Side-chain changes in a minibinder against a Photobacterium DUF4258 protein

The target is a DUF4258 domain-containing protein from Photobacterium, or possibly one domain of it. The site spans the end of a helix, parts of a sheet and the neighbouring loops.

Target sequence: MYLSKHVQQRMIERGLTINDIDLAIKYGLIVKNKSREDNVVTFERNGIYVIATNGWEPSVITAFVKEYY

Starting binder sequence: GVEIIRVRNPLLENVSPKVEKKLKNLPSFTKKKTKKFGDKTVTLTYIKDKGTFELSIEVPVSDFSESERLKLKDEAVSEINFARAKFEMSLENQ

The 94-residue minibinder lays its second helix across target residues 22–30, 38–43 and 52–58, while that helix and the binder's strands together surround target Trp56. All structures, and every gain, loss or neutral effect, are computed rather than measured. Each variant mutates the running best, initially the starting binder.

The first variant pairs E79L with M89G. Binder Glu79 lies against target Gly55 and Trp56 and hydrogen-bonds to their backbone, while Met89 grazes target Ser35, Val40 and Val41. The pair is a large predicted loss for binding, and no reliable complex emerges. Leucine cannot form side-chain hydrogen bonds and glycine may weaken the helix, but their effects cannot be separated.

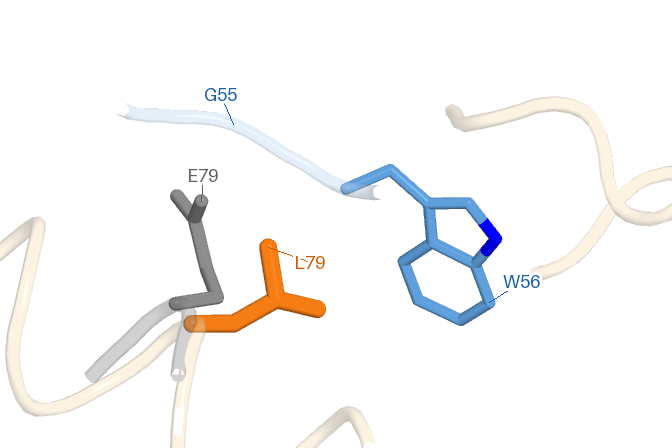
E79L beside target Gly55 and Trp56, with the old side chain gray, the new one orange and target residues blue. Here and below, any dashes link polar atoms that lie close in one sampled model; the text follows the consensus of the predictions, so the two can differ.

A76K replaces a binder alanine that only brushes target Trp56. With it in place, the binder is predicted to underperform the running best by a wide margin. Its placement becomes uncertain, plausibly because a charged amine is costly to bury in the largely nonpolar space around the indole ring.

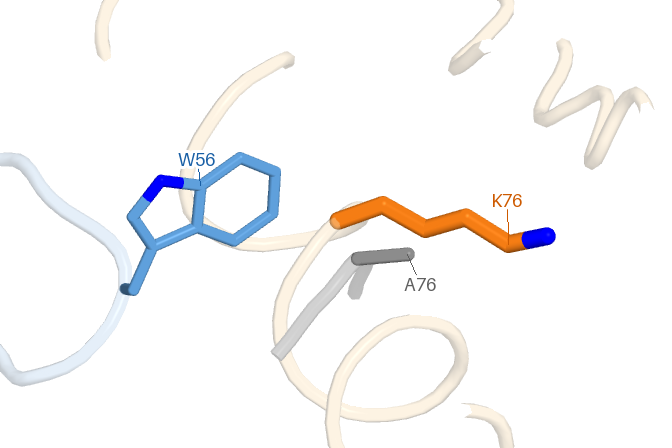
A76K beside target Trp56.

E79N, N81E and K86Q come together. Besides Glu79, they replace binder Asn81, which hydrogen-bonds to the backbone of target Ile25 and Gly28, and Lys86, which touches target Asp38 and hydrogen-bonds to Asn39. This mutant should bind the target far less avidly than the running best. No dependable binding mode is found, perhaps because several polar anchors change at once.

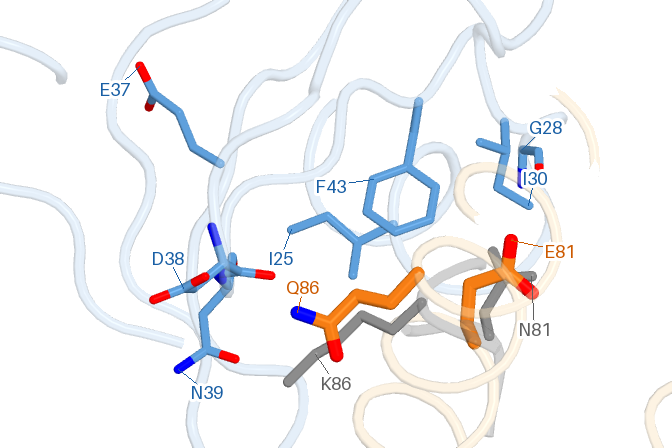
N81E and K86Q overlaid on the earlier pose, near target Ile25, Gly28, Asp38 and Asn39.

R84F alters a binder arginine in glancing contact with target Gly28 and Ile30. The mutant is probably looser than the running best, and the model cannot place it with confidence. Such light original contacts do not explain the loss.

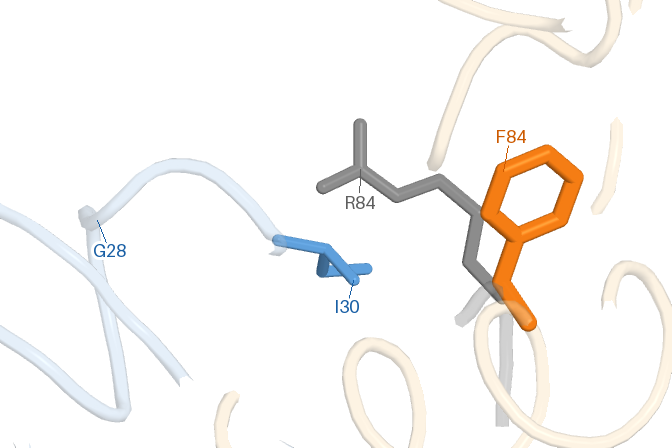
R84F beside target Gly28 and Ile30.

E75K is combined with E79F. Binder Glu75 rests on target Trp56 and Glu57 and hydrogen-bonds to the Glu57 backbone, next to Glu79 on the same target loop. The computed verdict is essentially unchanged binding, so neither mutation is kept. Lys75 forms a salt bridge with target Glu57 and a hydrogen bond to the Trp56 backbone. Phe79 still covers target Gly55 and Trp56 but loses its hydrogen bond to the latter. Gains and losses may cancel, and Glu79 appears replaceable in this setting.

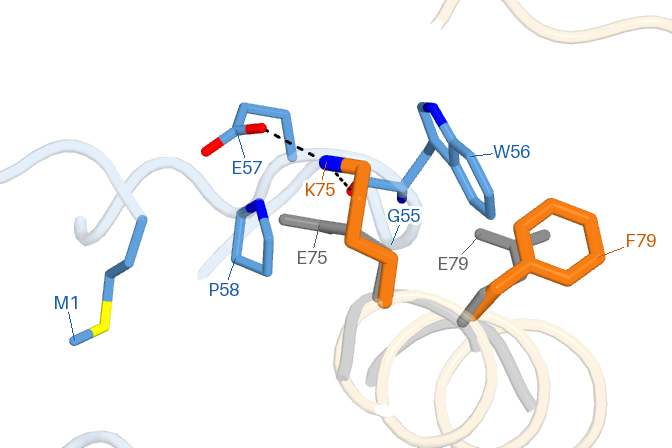
E75K and E79F beside target Gly55, Trp56 and Glu57.

Next come K36R, T52E and S78F. Binder Lys36 hydrogen-bonds to target Trp56 through its backbone, Thr52 has no lasting target contact, and Ser78 skims target Ile25, Lys26, Gly55 and Pro58. The set is predicted to be binding-neutral and is dropped. Arg36 keeps the backbone bond, Glu52 stays clear of the target, and Phe78 settles against target Met1, Asp22, Ile25, Lys26 and Pro58. A ring evidently fits there, although the loss of backbone hydrogen bonds to target Gly55 and Gly28 may offset it.

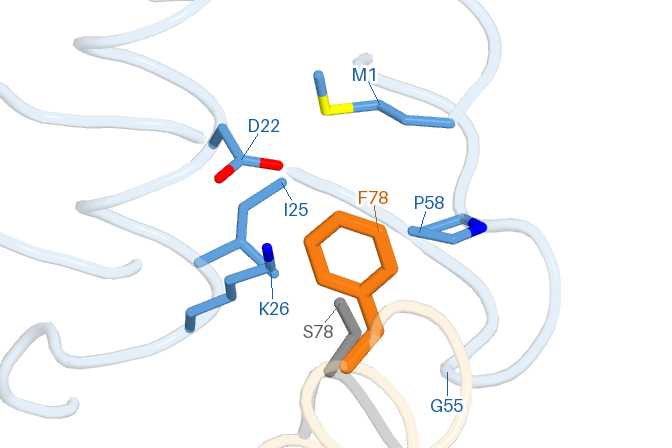
S78F among target Met1, Asp22, Ile25, Lys26 and Pro58.

F37Q and A85L change binder Phe37, at the fringe of target Trp56, and Ala85, which sits against target Ile30 and Val41. With both in place, the binder is expected to fall far short of the running best, and no convincing complex forms. Leucine may be too large for the space alanine occupies, or glutamine may disturb the binder's nonpolar packing near the tryptophan.

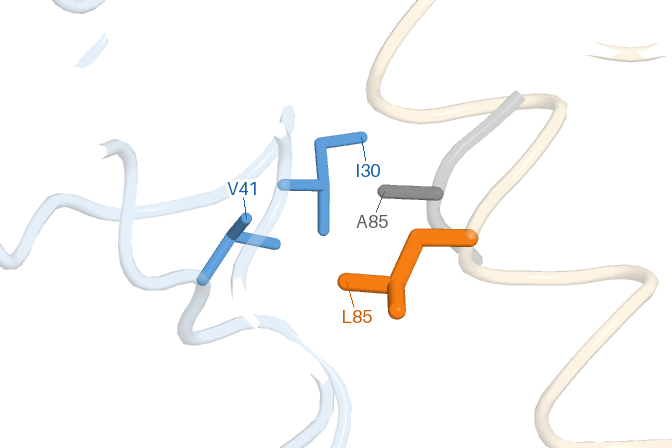
A85L beside target Ile30 and Val41.

S78Y alone revisits the binder serine that lies loosely over target Ile25, Lys26, Gly55 and Pro58. The mutant should bind the target more avidly than the running best, and takes its place. Tyr78 packs against target Ile25, Lys26 and Pro58 and hydrogen-bonds to Asp22. The ring probably fills an underused hollow while its hydroxyl satisfies the acidic rim. Phenylalanine lacks that hydroxyl, though its accompanying mutations blur the comparison.

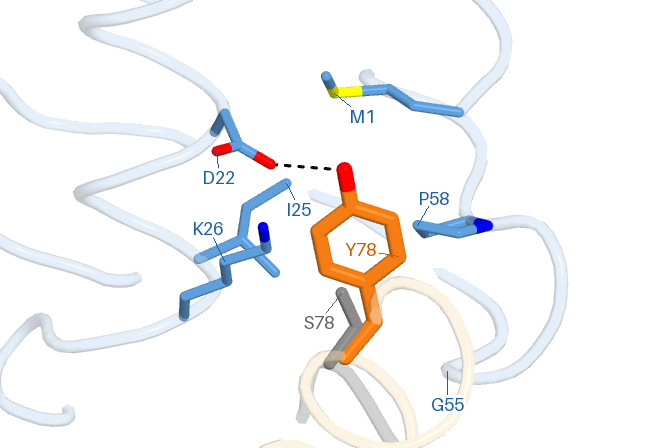
S78Y among target Asp22, Ile25, Lys26 and Pro58.

K36N, L72K and D74A are made on the Tyr78 design. Binder Lys36 and Leu72 both contact target Trp56, and Asp74 forms a salt bridge with target Lys26. This variant is probably much looser than the running best. It has no well-defined pose, which could reflect the new charge beside the tryptophan, the missing salt bridge or the altered strand.

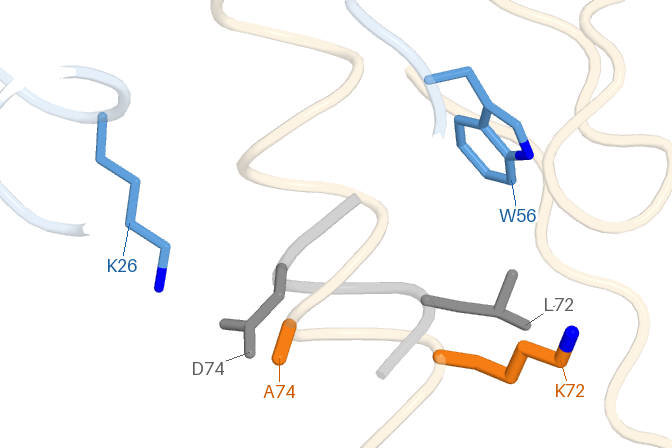
D74A and L72K overlaid on the earlier pose, near target Lys26 and Trp56.

E79L returns with R84W. Binder Glu79 still hydrogen-bonds to the target Trp56 backbone, and Arg84 now rests on target Ile30. The computed verdict is sharply reduced binding, with no trustworthy placement. Both leucine at 79 and an aromatic at 84 have appeared in earlier losses, so either could be responsible.

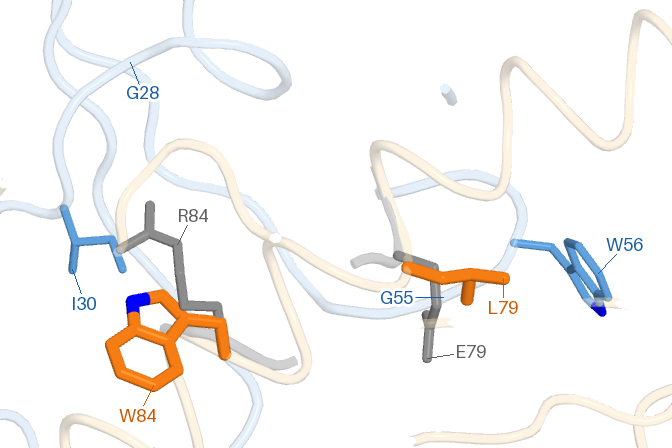
E79L and R84W near target Gly28, Ile30, Gly55 and Trp56.

E75K is then made alone, replacing the binder glutamate that lies on target Trp56 and Glu57. It is predicted to be binding-neutral and is not retained. Lys75 again pairs with target Glu57, and a hydrogen bond to the Trp56 backbone replaces the one to Glu57. A surface salt bridge may barely repay the cost of shedding water and ordering a flexible side chain.

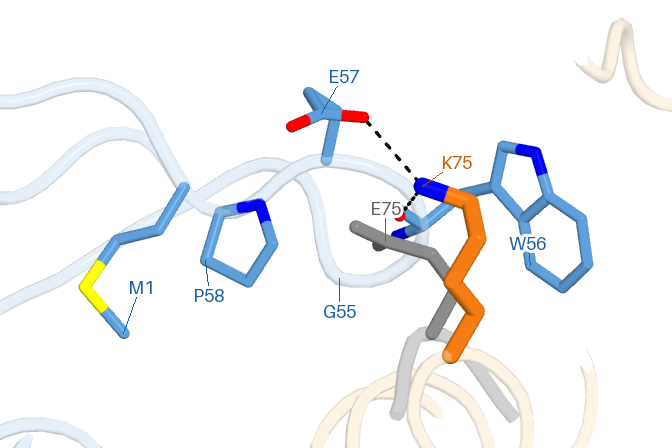
E75K beside target Trp56 and Glu57.

D74Y, Y78W and E92Q alter binder Asp74 and Glu92, which form salt bridges with target Lys26 and Lys32 respectively, and Tyr78, bonded to target Asp22. With these in place, the binder is predicted to underperform the running best. Trp78 keeps the hydrogen bond and also reaches target Met1, but Tyr74 scarcely meets the target and Gln92 touches Lys32 without a charge. The lost ion pairs are a plausible cause, though a cost from the larger ring is not excluded.

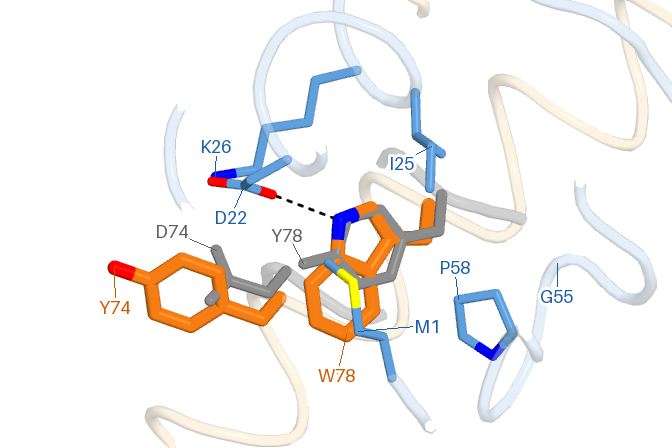
Y78W and D74Y near target Met1, Asp22, Ile25, Lys26 and Pro58.

K35R, Y78Q and R84M change binder Lys35 on target Trp56, Tyr78 in its hollow and Arg84 on target Ile30. The mutant should bind the target much less avidly than the running best, and its position is unresolved. Glutamine probably cannot match the ring's packing, but the other mutations may also contribute.

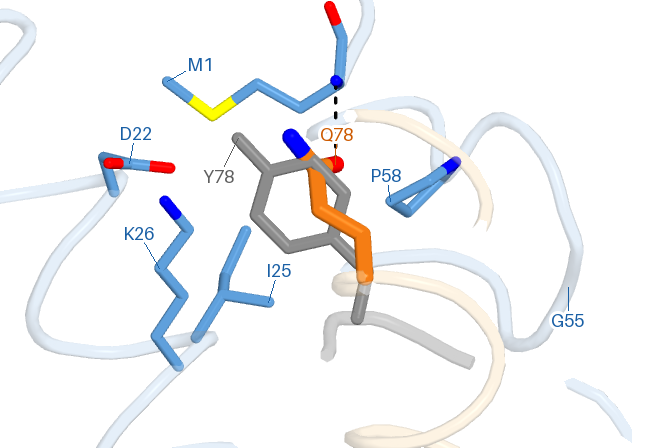
Y78Q among target Asp22, Ile25, Lys26 and Pro58.

E75K is next paired with F82Y. Binder Glu75 lies on target Trp56 and Glu57, while Phe82 covers target Val41, Phe43, residues 52–55 and Pro58. The variant is probably tighter than the running best, and both mutations carry forward. Lys75 repeats its salt bridge, and Tyr82 keeps most of the ring packing while adding a hydrogen bond to the target Asn39 backbone. Since E75K alone is neutral on the same design, the new hydroxyl is the likelier source of the gain, although the mutations could cooperate.

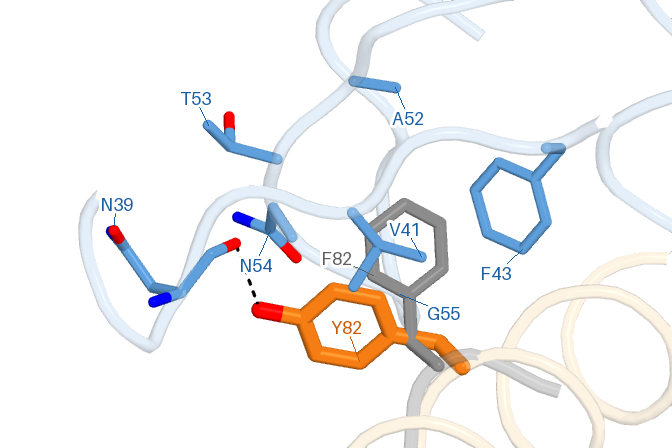
F82Y among target Asn39, Val41, Phe43, Thr53, Asn54 and Gly55.

A76L, V77I and E88Q follow. Binder Ala76 is at the edge of target Trp56, Val77 lies on target Lys26 and Tyr27, and Glu88 makes no stable target contact. The computed verdict is improved binding, and this becomes the running best. Leu76 presses against target Trp56, Ile77 keeps the valine's partners, and Gln88 grazes target Ile30. Binder Glu13 and Asn14 also gain contact with target Leu29. Fuller nonpolar packing may help, which would fit the poor result with lysine at 76, but no single mutation can be credited.

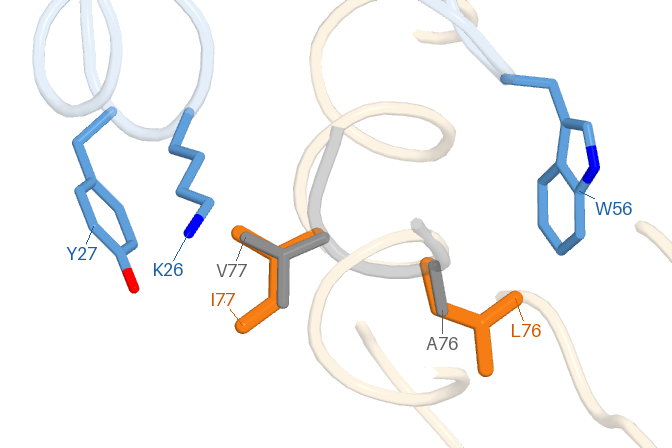
V77I and A76L beside target Lys26, Tyr27 and Trp56.

N81D changes the binder asparagine that now hydrogen-bonds to the backbone of target Ile25, Lys26 and Gly28. It is a large predicted loss for binding, leaving no credible pose. Aspartate has nearly the same shape but cannot donate hydrogen bonds, and probably sets a negative charge against backbone carbonyls at the end of the target helix. The earlier loss involving N81E fits this reading.

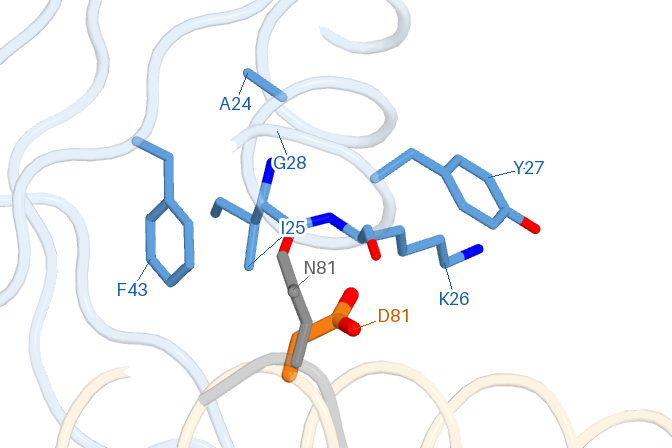
N81D overlaid on the earlier pose, near target Ile25, Lys26 and Gly28.

V42M and D74Y replace binder Val42, which contacts target Trp56, and Asp74, the partner of target Lys26. With both in place, the binder is expected to trail the running best badly, and no reliable complex is obtained. Tyr74 cannot form the salt bridge, but an earlier variant carrying it retains a pose, so crowding of the tryptophan by methionine may add to the loss.

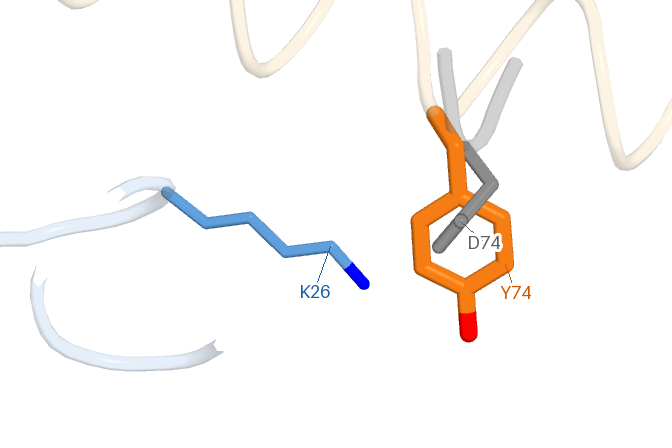
D74Y beside target Lys26.

The best design overall carries E75K, A76L, V77I, S78Y, F82Y and E88Q. It is predicted to bind far better than the starting binder, with a confidently modelled interface.

Final binder sequence: GVEIIRVRNPLLENVSPKVEKKLKNLPSFTKKKTKKFGDKTVTLTYIKDKGTFELSIEVPVSDFSESERLKLKDKLIYEINYARAKFQMSLENQ

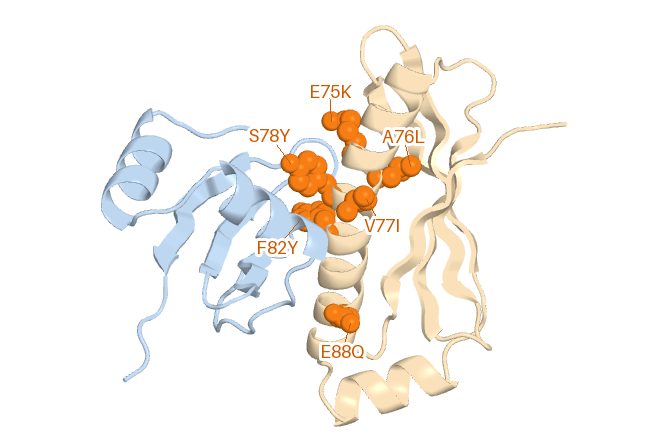
The final complex, with the target pale blue, the binder pale orange and side chains that differ from the start as orange spheres.

The predictions favor a binder that encloses target Trp56 in largely nonpolar surface, supplied here by Phe37, Val42, Leu44, Leu72 and Leu76, while positions 36, 75 and 79 hydrogen-bond to it. Along the binder helix, they favor tyrosines that both pack and donate a hydrogen bond: Tyr78 to target Asp22 and Tyr82 to the target Asn39 backbone. Position 81 calls for a neutral donor, asparagine, facing the backbone of target residues 25–28. With less certainty, they favor an acid at 74 for target Lys26, a branched nonpolar residue at 77 and a small one at 85, while 75 accepts either charge. The clearest things to avoid are lysine at 76, aspartate at 81 and phenylalanine in place of Arg84. Leucine at 79, lysine at 72 and methionine at 42 are also suspect, although they appear only alongside other mutations.